# Design review: a minibinder against a DUF6593 domain

The target is the DUF6593 domain-containing protein from Exidia glandulosa.

Target sequence: MDFTLSHNSPYTTQLVGAEVSYDVQSRNLTRHTTIRRDDATIAEIDWHNFKATTVVMDGEEFKLSDFLKGPSSMTMKREFSLNGSTYVWSSHLKSLRLERDGEKIAEFERHTFRKSKLHVSQAAEKILDFVIVTFICVWREETEMTVALSAS

Starting binder sequence: MIDEEFKKELLKLVKNEDAGLVDLIKLYKKFLRKQGVDAVLTEEEQELIWEFKQAIRNLYDNGSSGPDDLKKVASKFVKKLEKVFKKKKQ

Predicted structure:
Amino acid sequence: MDFTLSHNSPYTTQLVGAEVSYDVQSRNLTRHTTIRRDDATIAEIDWHNFKATTVVMDGEEFKLSDFLKGPSSMTMKREFSLNGSTYVWSSHLKSLRLERDGEKIAEFERHTFRKSKLHVSQAAEKILDFVIVTFICVWREETEMTVALSAS
Amino acid sequence: MIDEEFKKELLKLVKNEDAGLVDLIKLYKKFLRKQGVDAVLTEEEQELIWEFKQAIRNLYDNGSSGPDDLKKVASKFVKKLEKVFKKKKQ
């Protein structure tokens, strides 16, 4: 499943696919992000700096740190467990990669002068919403340092 | 040598739940400028600041954000930062 991003931003973009599309919108100076699959809201994220970031997904509210775990380094991996498998996002110079038990199942292709792309293996189809939500979270956190350096 | 003023301002920042990465970077750049050191942050400095931000967030997430808990994490960060600062000053 291949998605083309309308903008190279984790704060505001559309992930346009052949069968399904996702919309990512942020408000309140990027402190609140809504993710929609087609026209249906699948996640609401309330971003905080030192306070706990909270996610509402499938009617359930949880702390992002309880679900998407990782070491303290900004270049380090972020992981979640789902249905007995371990999923790990890792940052690379021109990509973000998602691995399930060591096998690549998604890859974000970073581009500067054209639209970026997200490739998701068909093996991940049943968890696609989790792949998209965690992708936006990881990409947002990866981008946070760059934005902060620009503002200071 | 990281001075006492920096430590005091750092502790004020971490107790402010609305503070964040921008405020941490501004504080550290202010300290670097006061010391006459280049205020452009290296990757190592950026990683330490990010790691500290995540550590403080984890304390708040776990409900373990009492003054002693924050002080311990801040003290560990300052020790690591002093090593990197000494390399930069060289």
């Amino acid at each position: 499943m291949d998605f083309t991003l309308s903008h190279n931003s984790p704060y505001t973009t559309q992930l346009v696919g052949a069968e399904v599309s996702y919309d990512v919108q942020s408000r309140n100076l990027t402190r609140h992000t809504t993710i929609r699959r087609d026209d249906a809201t699948i996640a609401e994220i309330d971003w905080h700096n030192f306070k706990a970031t909270t996610v509402v997904m499938d009617g359930e509210e949880f702390k992002l740190s309880d679900f998407l775990k990782g070491p303290s380094s900004m270049t380090m991996k972020r992981e979640f467990s789902l249905n007995g498998s371990t999923y790990v996002w890792s940052s690379h110079l021109k990509s973000l990669r998602l691995e399930r038990d060591g096998e690549k199942i998604a890859e974000f292709e970073r581009h500067t002068f054209r639209k970026s792309k997200l490739h998701v293996s068909q093996a991940a189809e049943k968890i696609l919403d989790f792949v998209i939500v965690t992708f936006i979270c990881v990409w947002r956190e990866e981008t946070e340092m760059t934005v902060a350096l620009s503002a200071s | 040598m990281i001075d006492e003023e920096f430590k005091k301002e750092l502790l004020k920042l971490v107790k402010n739940e609305d503070a964040g990465l921008v405020d941490l970077i501004k504080l550290y750049k202010k300290f670097l400028r006061k010391q006459g050191v280049d205020a452009v942050l290296t990757e190592e400095e950026q990683e330490l600041i990010w790691e500290f931000k995540q550590a403080i967030r984890n304390l708040y997430d776990n409900g373990s954000s009492g003054p002693d808990d924050l002080k311990k994490v801040a003290s560990k960060f300052v020790k690591k930062l002093e090593k990197v600062f000494k390399k930069k000053k060289q």

Every structure and every binding outcome described here is computed, not measured.

## Helix 3 and the loop before helix 2

The first candidate combines W50I + Y60L in the binder and is compared with the starting design, which is the current lead. It is predicted to be badly damaging, and the starting design stays in place. In the lead, binder W50, on helix 3, lies against target M74, E141 and M145, while binder Y60, in the loop after that helix, covers target F50. The modelled complex with both mutations has no reliable placement, so there are no new contacts to read. A plausible reason is the loss of two aromatic side chains at once, but the pair cannot show which loss matters more.

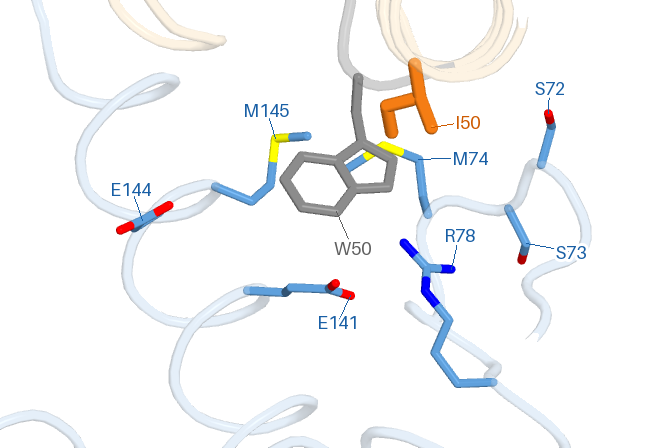
Close-up of binder W50I, with the old side chain gray, the new one orange, and target residues S72, S73, M74, R78, E141, E144 and M145 blue. Only one of the repeated predictions is pictured each time, with dashes for its possible hydrogen bonds; a bond that most other predictions lack is treated as absent in the text.

The next candidate changes one residue, A19G, in the binder loop leading into helix 2. Predicted binding is about level with the current lead, which is kept. A19 rests its small side chain against target F50; G19 has none to offer, but its backbone hydrogen-bonds to the backbone of the same target residue. Nearby, binder I25 and K26 lose target S152, while the side chain of binder K29 gains a hydrogen bond to the backbone of target A148. These exchanges may roughly cancel.

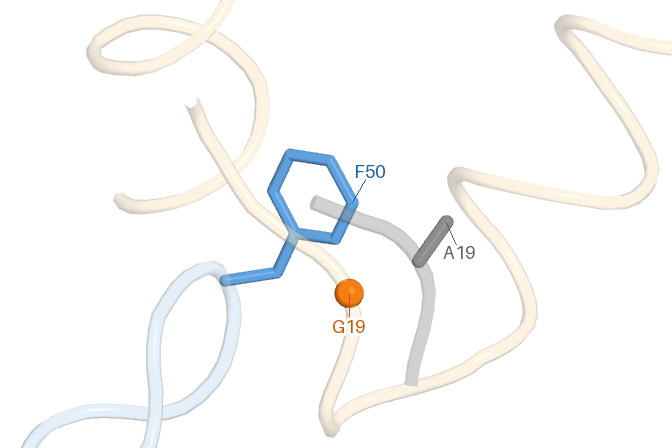
Close-up of binder A19G with target residue F50.

A19V + E51H returns to the same loop and adds a change on helix 3. This candidate scores far below the current lead in predicted binding and is not carried forward. Before the change, A19 touches target F50 and E51 lies against target S72. Afterwards the model cannot settle on a dependable complex. Valine's extra bulk may be unwelcome beside target F50, though E51H could equally be responsible.

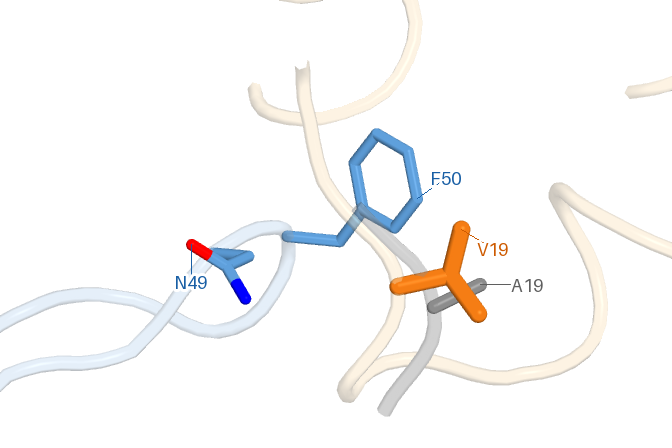
Close-up of binder A19V with target residues N49 and F50.

## Helix 2 and the polar end of helix 3

L21Y + E51L alters one residue on each of the binder's two main contact helices. Computed binding neither rises nor falls appreciably, so the lead is unchanged. L21 begins against target E144, M145 and A148; Y21 keeps only M145. At position 51, leucine stays against target S72, just as glutamate did. Binder E17 and A19 gain backbone-to-backbone hydrogen bonds with target K51 and F50, while binder I25 loses target L149 and S152. Gains and losses appear to offset each other, and the two mutations cannot be judged separately.

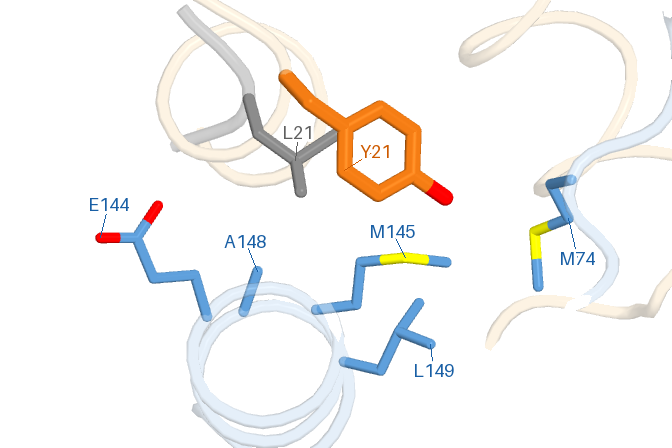
Close-up of binder L21Y with target residues M74, E144, M145, A148 and L149.

R57Q, near the end of helix 3, is tried alone. It is predicted to be tolerated, with no clear gain, and the starting design remains the lead. The R57 side chain hydrogen-bonds to the backbone of target H48 and N49 and forms a salt bridge with target E141. Q57 gives up that salt bridge, as an uncharged side chain must, but keeps a hydrogen bond to the N49 backbone and gains contact with target F50 and A52. The retained polar contact may be part of why the loss of charge costs so little.

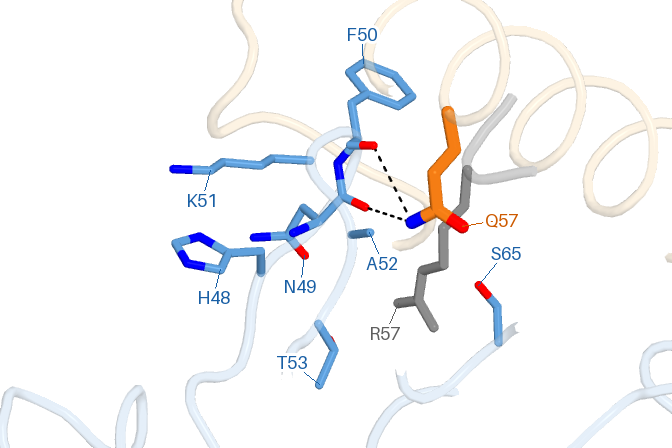
Close-up of binder R57Q with target residues H48, N49, F50, K51, A52, T53 and S65.

E17K + I56E brings new charges to two positions. The pair is expected to be a much weaker binder, and the lead stands. Binder E17, in the loop before helix 2, sits beside target K51, so lysine there sets positive against positive. Binder I56, on helix 3, contacts target F50, where glutamate would put a charge against an aromatic ring. Either mismatch could contribute; with no trustworthy modelled pose, the damage cannot be divided between them.

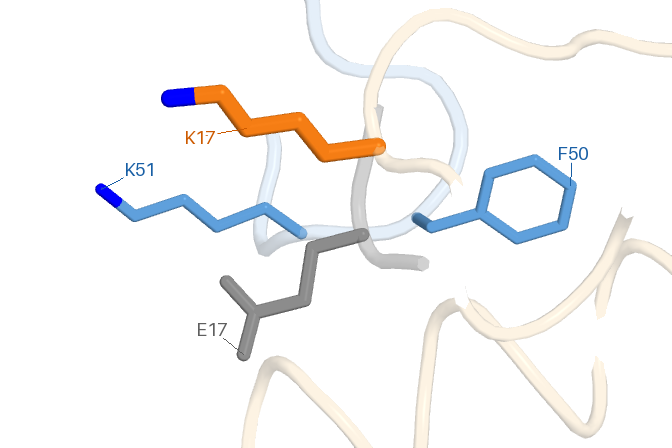
Close-up of binder E17K with target residues F50 and K51.

K29Q + D61N removes one positive and one negative charge. Predicted binding falls a long way, and this candidate is also set aside. K29, on helix 2, makes only slight contact with target L149 and S152 in the starting model. D61, in the loop after helix 3, does more: it touches target A52, its backbone hydrogen-bonds to target K63, and it hydrogen-bonds to target S65. The mutated complex is not confidently placed, so the contacts do not explain which change is harmful.

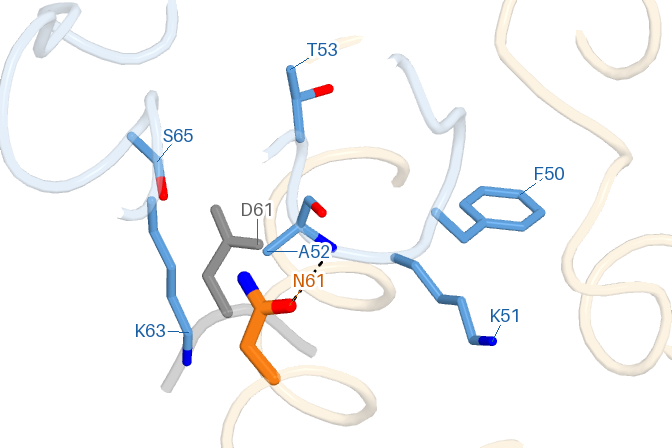
Close-up of binder D61N with target residues F50, K51, A52, T53, K63 and S65.

## The methionine-rich loop and the C-terminal helix

E47M + Y60P pairs a helix 3 change with one in the following loop. It is predicted to strengthen binding by a large margin and becomes the current lead. E47 hydrogen-bonds to target S73; M47 instead lies against target P71, M74 and M76. Y60 gives up its contact with target F50, and P60 has no steady contact of its own. A flexible, nonpolar methionine plausibly suits this largely nonpolar patch, but the gain belongs to the pair, since neither mutation is tested alone.

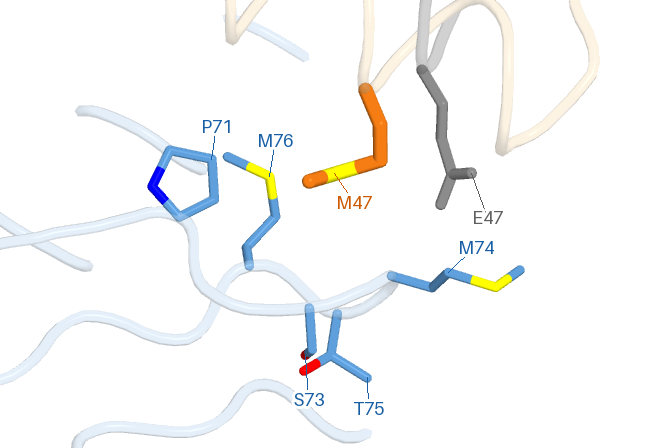
Close-up of binder E47M with target residues P71, S73, M74, T75 and M76.

Building on that lead, L24F + K29Q changes two helix 2 residues. The candidate scores far below it in predicted binding, so M47 and P60 are carried on without these additions. L24 contacts target F50. K29 now reaches target S152 more firmly, with side-chain hydrogen bonds to both its backbone and its side chain. The modelled complex loses its dependable placement. Phenylalanine may be too large for the space leucine fills, but K29Q is an equally open explanation.

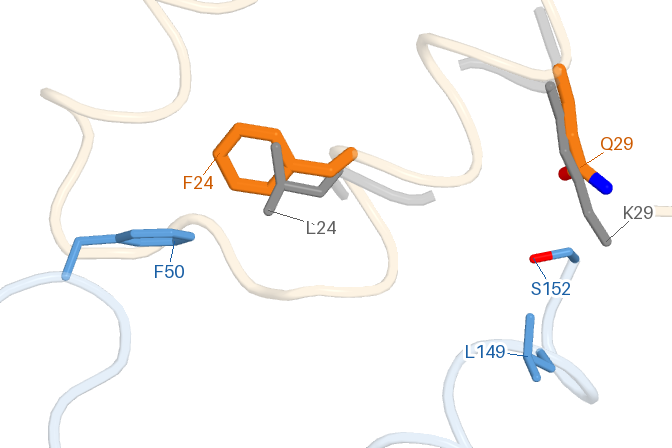
Close-up of binder L24F and K29Q with target residues F50, L149 and S152.

L21V tests helix 2 on its own. This single mutation is predicted to be severely damaging, and the lead is unchanged. L21 spans target E144, M145 and A148, whereas V21 keeps only A148. The shorter side chain probably cannot cover the same surface. New contacts elsewhere, from binder M47 to target T75 and from binder R57 to target T53, do not make up for it.

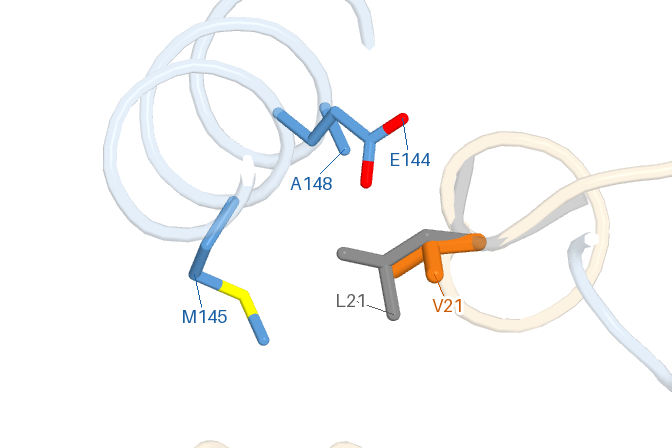
Close-up of binder L21V with target residues E144, M145 and A148.

## Helix 3 against the F50 loop

R57K keeps the positive charge at a position already tested with glutamine. Computed binding goes up plainly, and K57 joins the current lead. R57 had hydrogen bonds to the backbone of target H48 and N49 and a salt bridge with target E141. K57 keeps the H48 backbone bond, adds one to target T53, and lies along target N49, F50 and K51; its own backbone also bonds to that of target A52. The salt bridge is gone, so the improvement seems to rest on the closer fit to this loop rather than on pairing with E141.

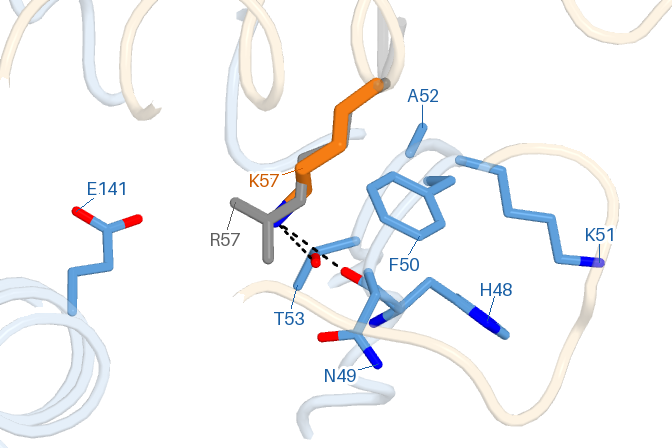
Close-up of binder R57K with target residues H48, N49, F50, K51, A52, T53 and E141.

W50F + K53Q then changes two more helix 3 residues. Together they are predicted to be advantageous, and both enter the lead. W50 contacts target P71, M76, E141 and M145; F50 in the binder keeps all but M145. K53 gives up a salt bridge with target E144, while the Q53 side chain hydrogen-bonds to the backbone of target N49 and stays against target F50. Keeping an aromatic ring at position 50 may help preserve that contact, though the credit cannot be split.

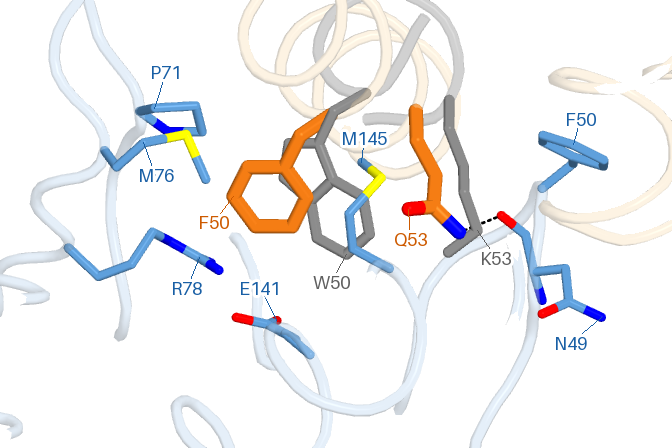
Close-up of binder W50F and K53Q with target residues N49, F50, P71, M76, R78, E141 and M145.

## Helix 2 and its neighbours revisited

I25V + Q54M makes two changes that largely preserve contact. Predicted binding is essentially unchanged, and the lead keeps I25 and Q54. V25 still meets target A148 and L149 but loses S152, as might be expected of a smaller side chain. M54 stays against target P71, as Q54 did.

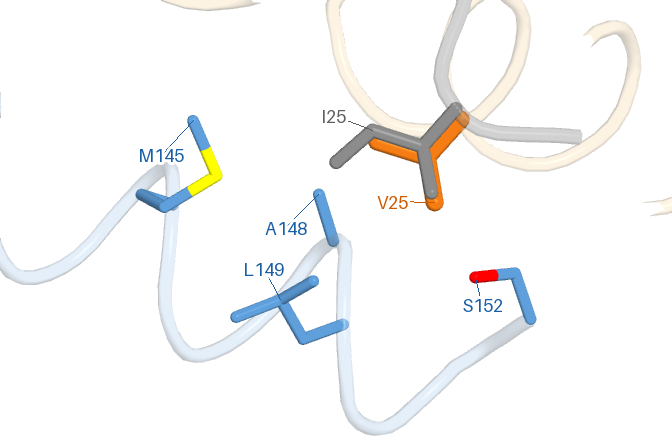
Close-up of binder I25V with target residues M145, A148, L149 and S152.

L21V + M47E revisits two positions seen before. The candidate is expected to be a weaker binder than the current lead and is dropped. V21 loses target M145 and keeps A148. E47 keeps target M74 but loses T75 and M76. A new salt bridge between binder D18 and target R31 does not compensate. Because L21V alone was damaging in an earlier lead, this result cannot be pinned on M47E.

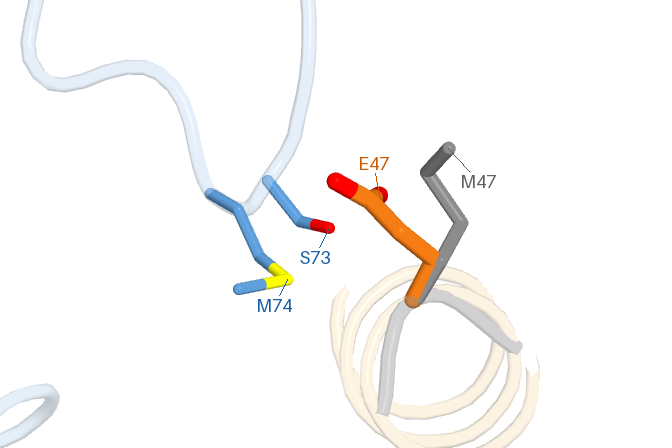
Close-up of binder M47E, with the old binder laid onto the new pose, and target residues S73 and M74.

A19F + K26N again alters the loop and helix 2. Predicted binding drops sharply, and the lead is retained. A19 had a backbone hydrogen bond to target N49; F19 instead lies against target F50. Binder L13 and V14 lose that same phenylalanine, perhaps because the large ring crowds them. N26 has only a faint contact with target S152, where K26 had a firmer one, so either mutation may contribute.

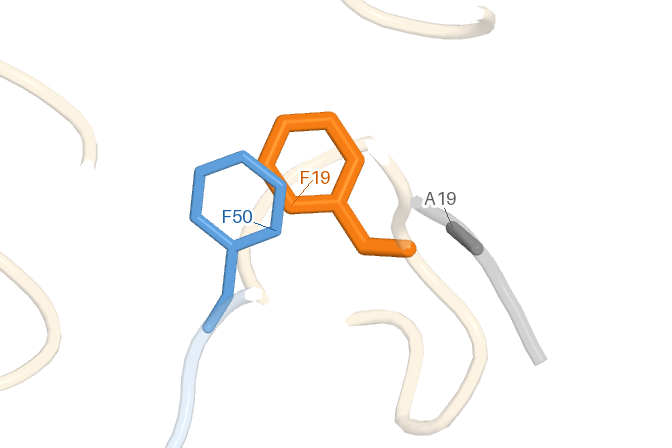
Close-up of binder A19F with target residue F50.

The best design overall therefore carries E47M, Y60P, R57K, W50F and K53Q, and its predicted binding is far above that of the starting design.

Final binder sequence: MIDEEFKKELLKLVKNEDAGLVDLIKLYKKFLRKQGVDAVLTEEEQMLIFEFQQAIKNLPDNGSSGPDDLKKVASKFVKKLEKVFKKKKQ

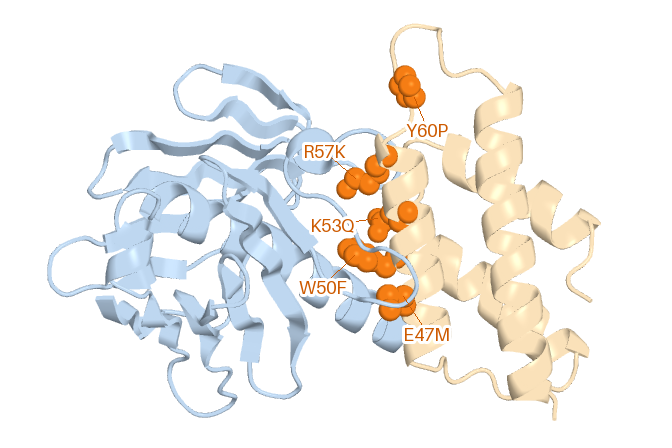
The whole final complex, with the target pale blue, the binder pale orange, and the side chains that differ from the start shown as orange spheres.

## What this target wants from a binder

The predictions favor a nonpolar helix 2 against the target's C-terminal helix. Leucine at 21 is the clearest requirement, since shortening it to valine alone is costly; tyrosine is tolerated alongside E51L. Position 25 accepts isoleucine or, with Q54M, valine.

On helix 3, they favor methionine at 47 facing target M74, T75 and M76, and an aromatic residue at 50, with phenylalanine doing well beside Q53. Both readings come from paired mutations. At 57, lysine is the best choice tested, reaching the loop from target H48 to T53; glutamine matches arginine in the starting design, so a salt bridge to target E141 does not look essential.

Position 19 is best kept small: glycine is tolerated, while valine and phenylalanine appear only in failing pairs. Glutamate at 56, lysine at 17 and glutamine at 29 are also best avoided for now, although each was tested only with a partner. Whether any of these designs truly binds remains unknown.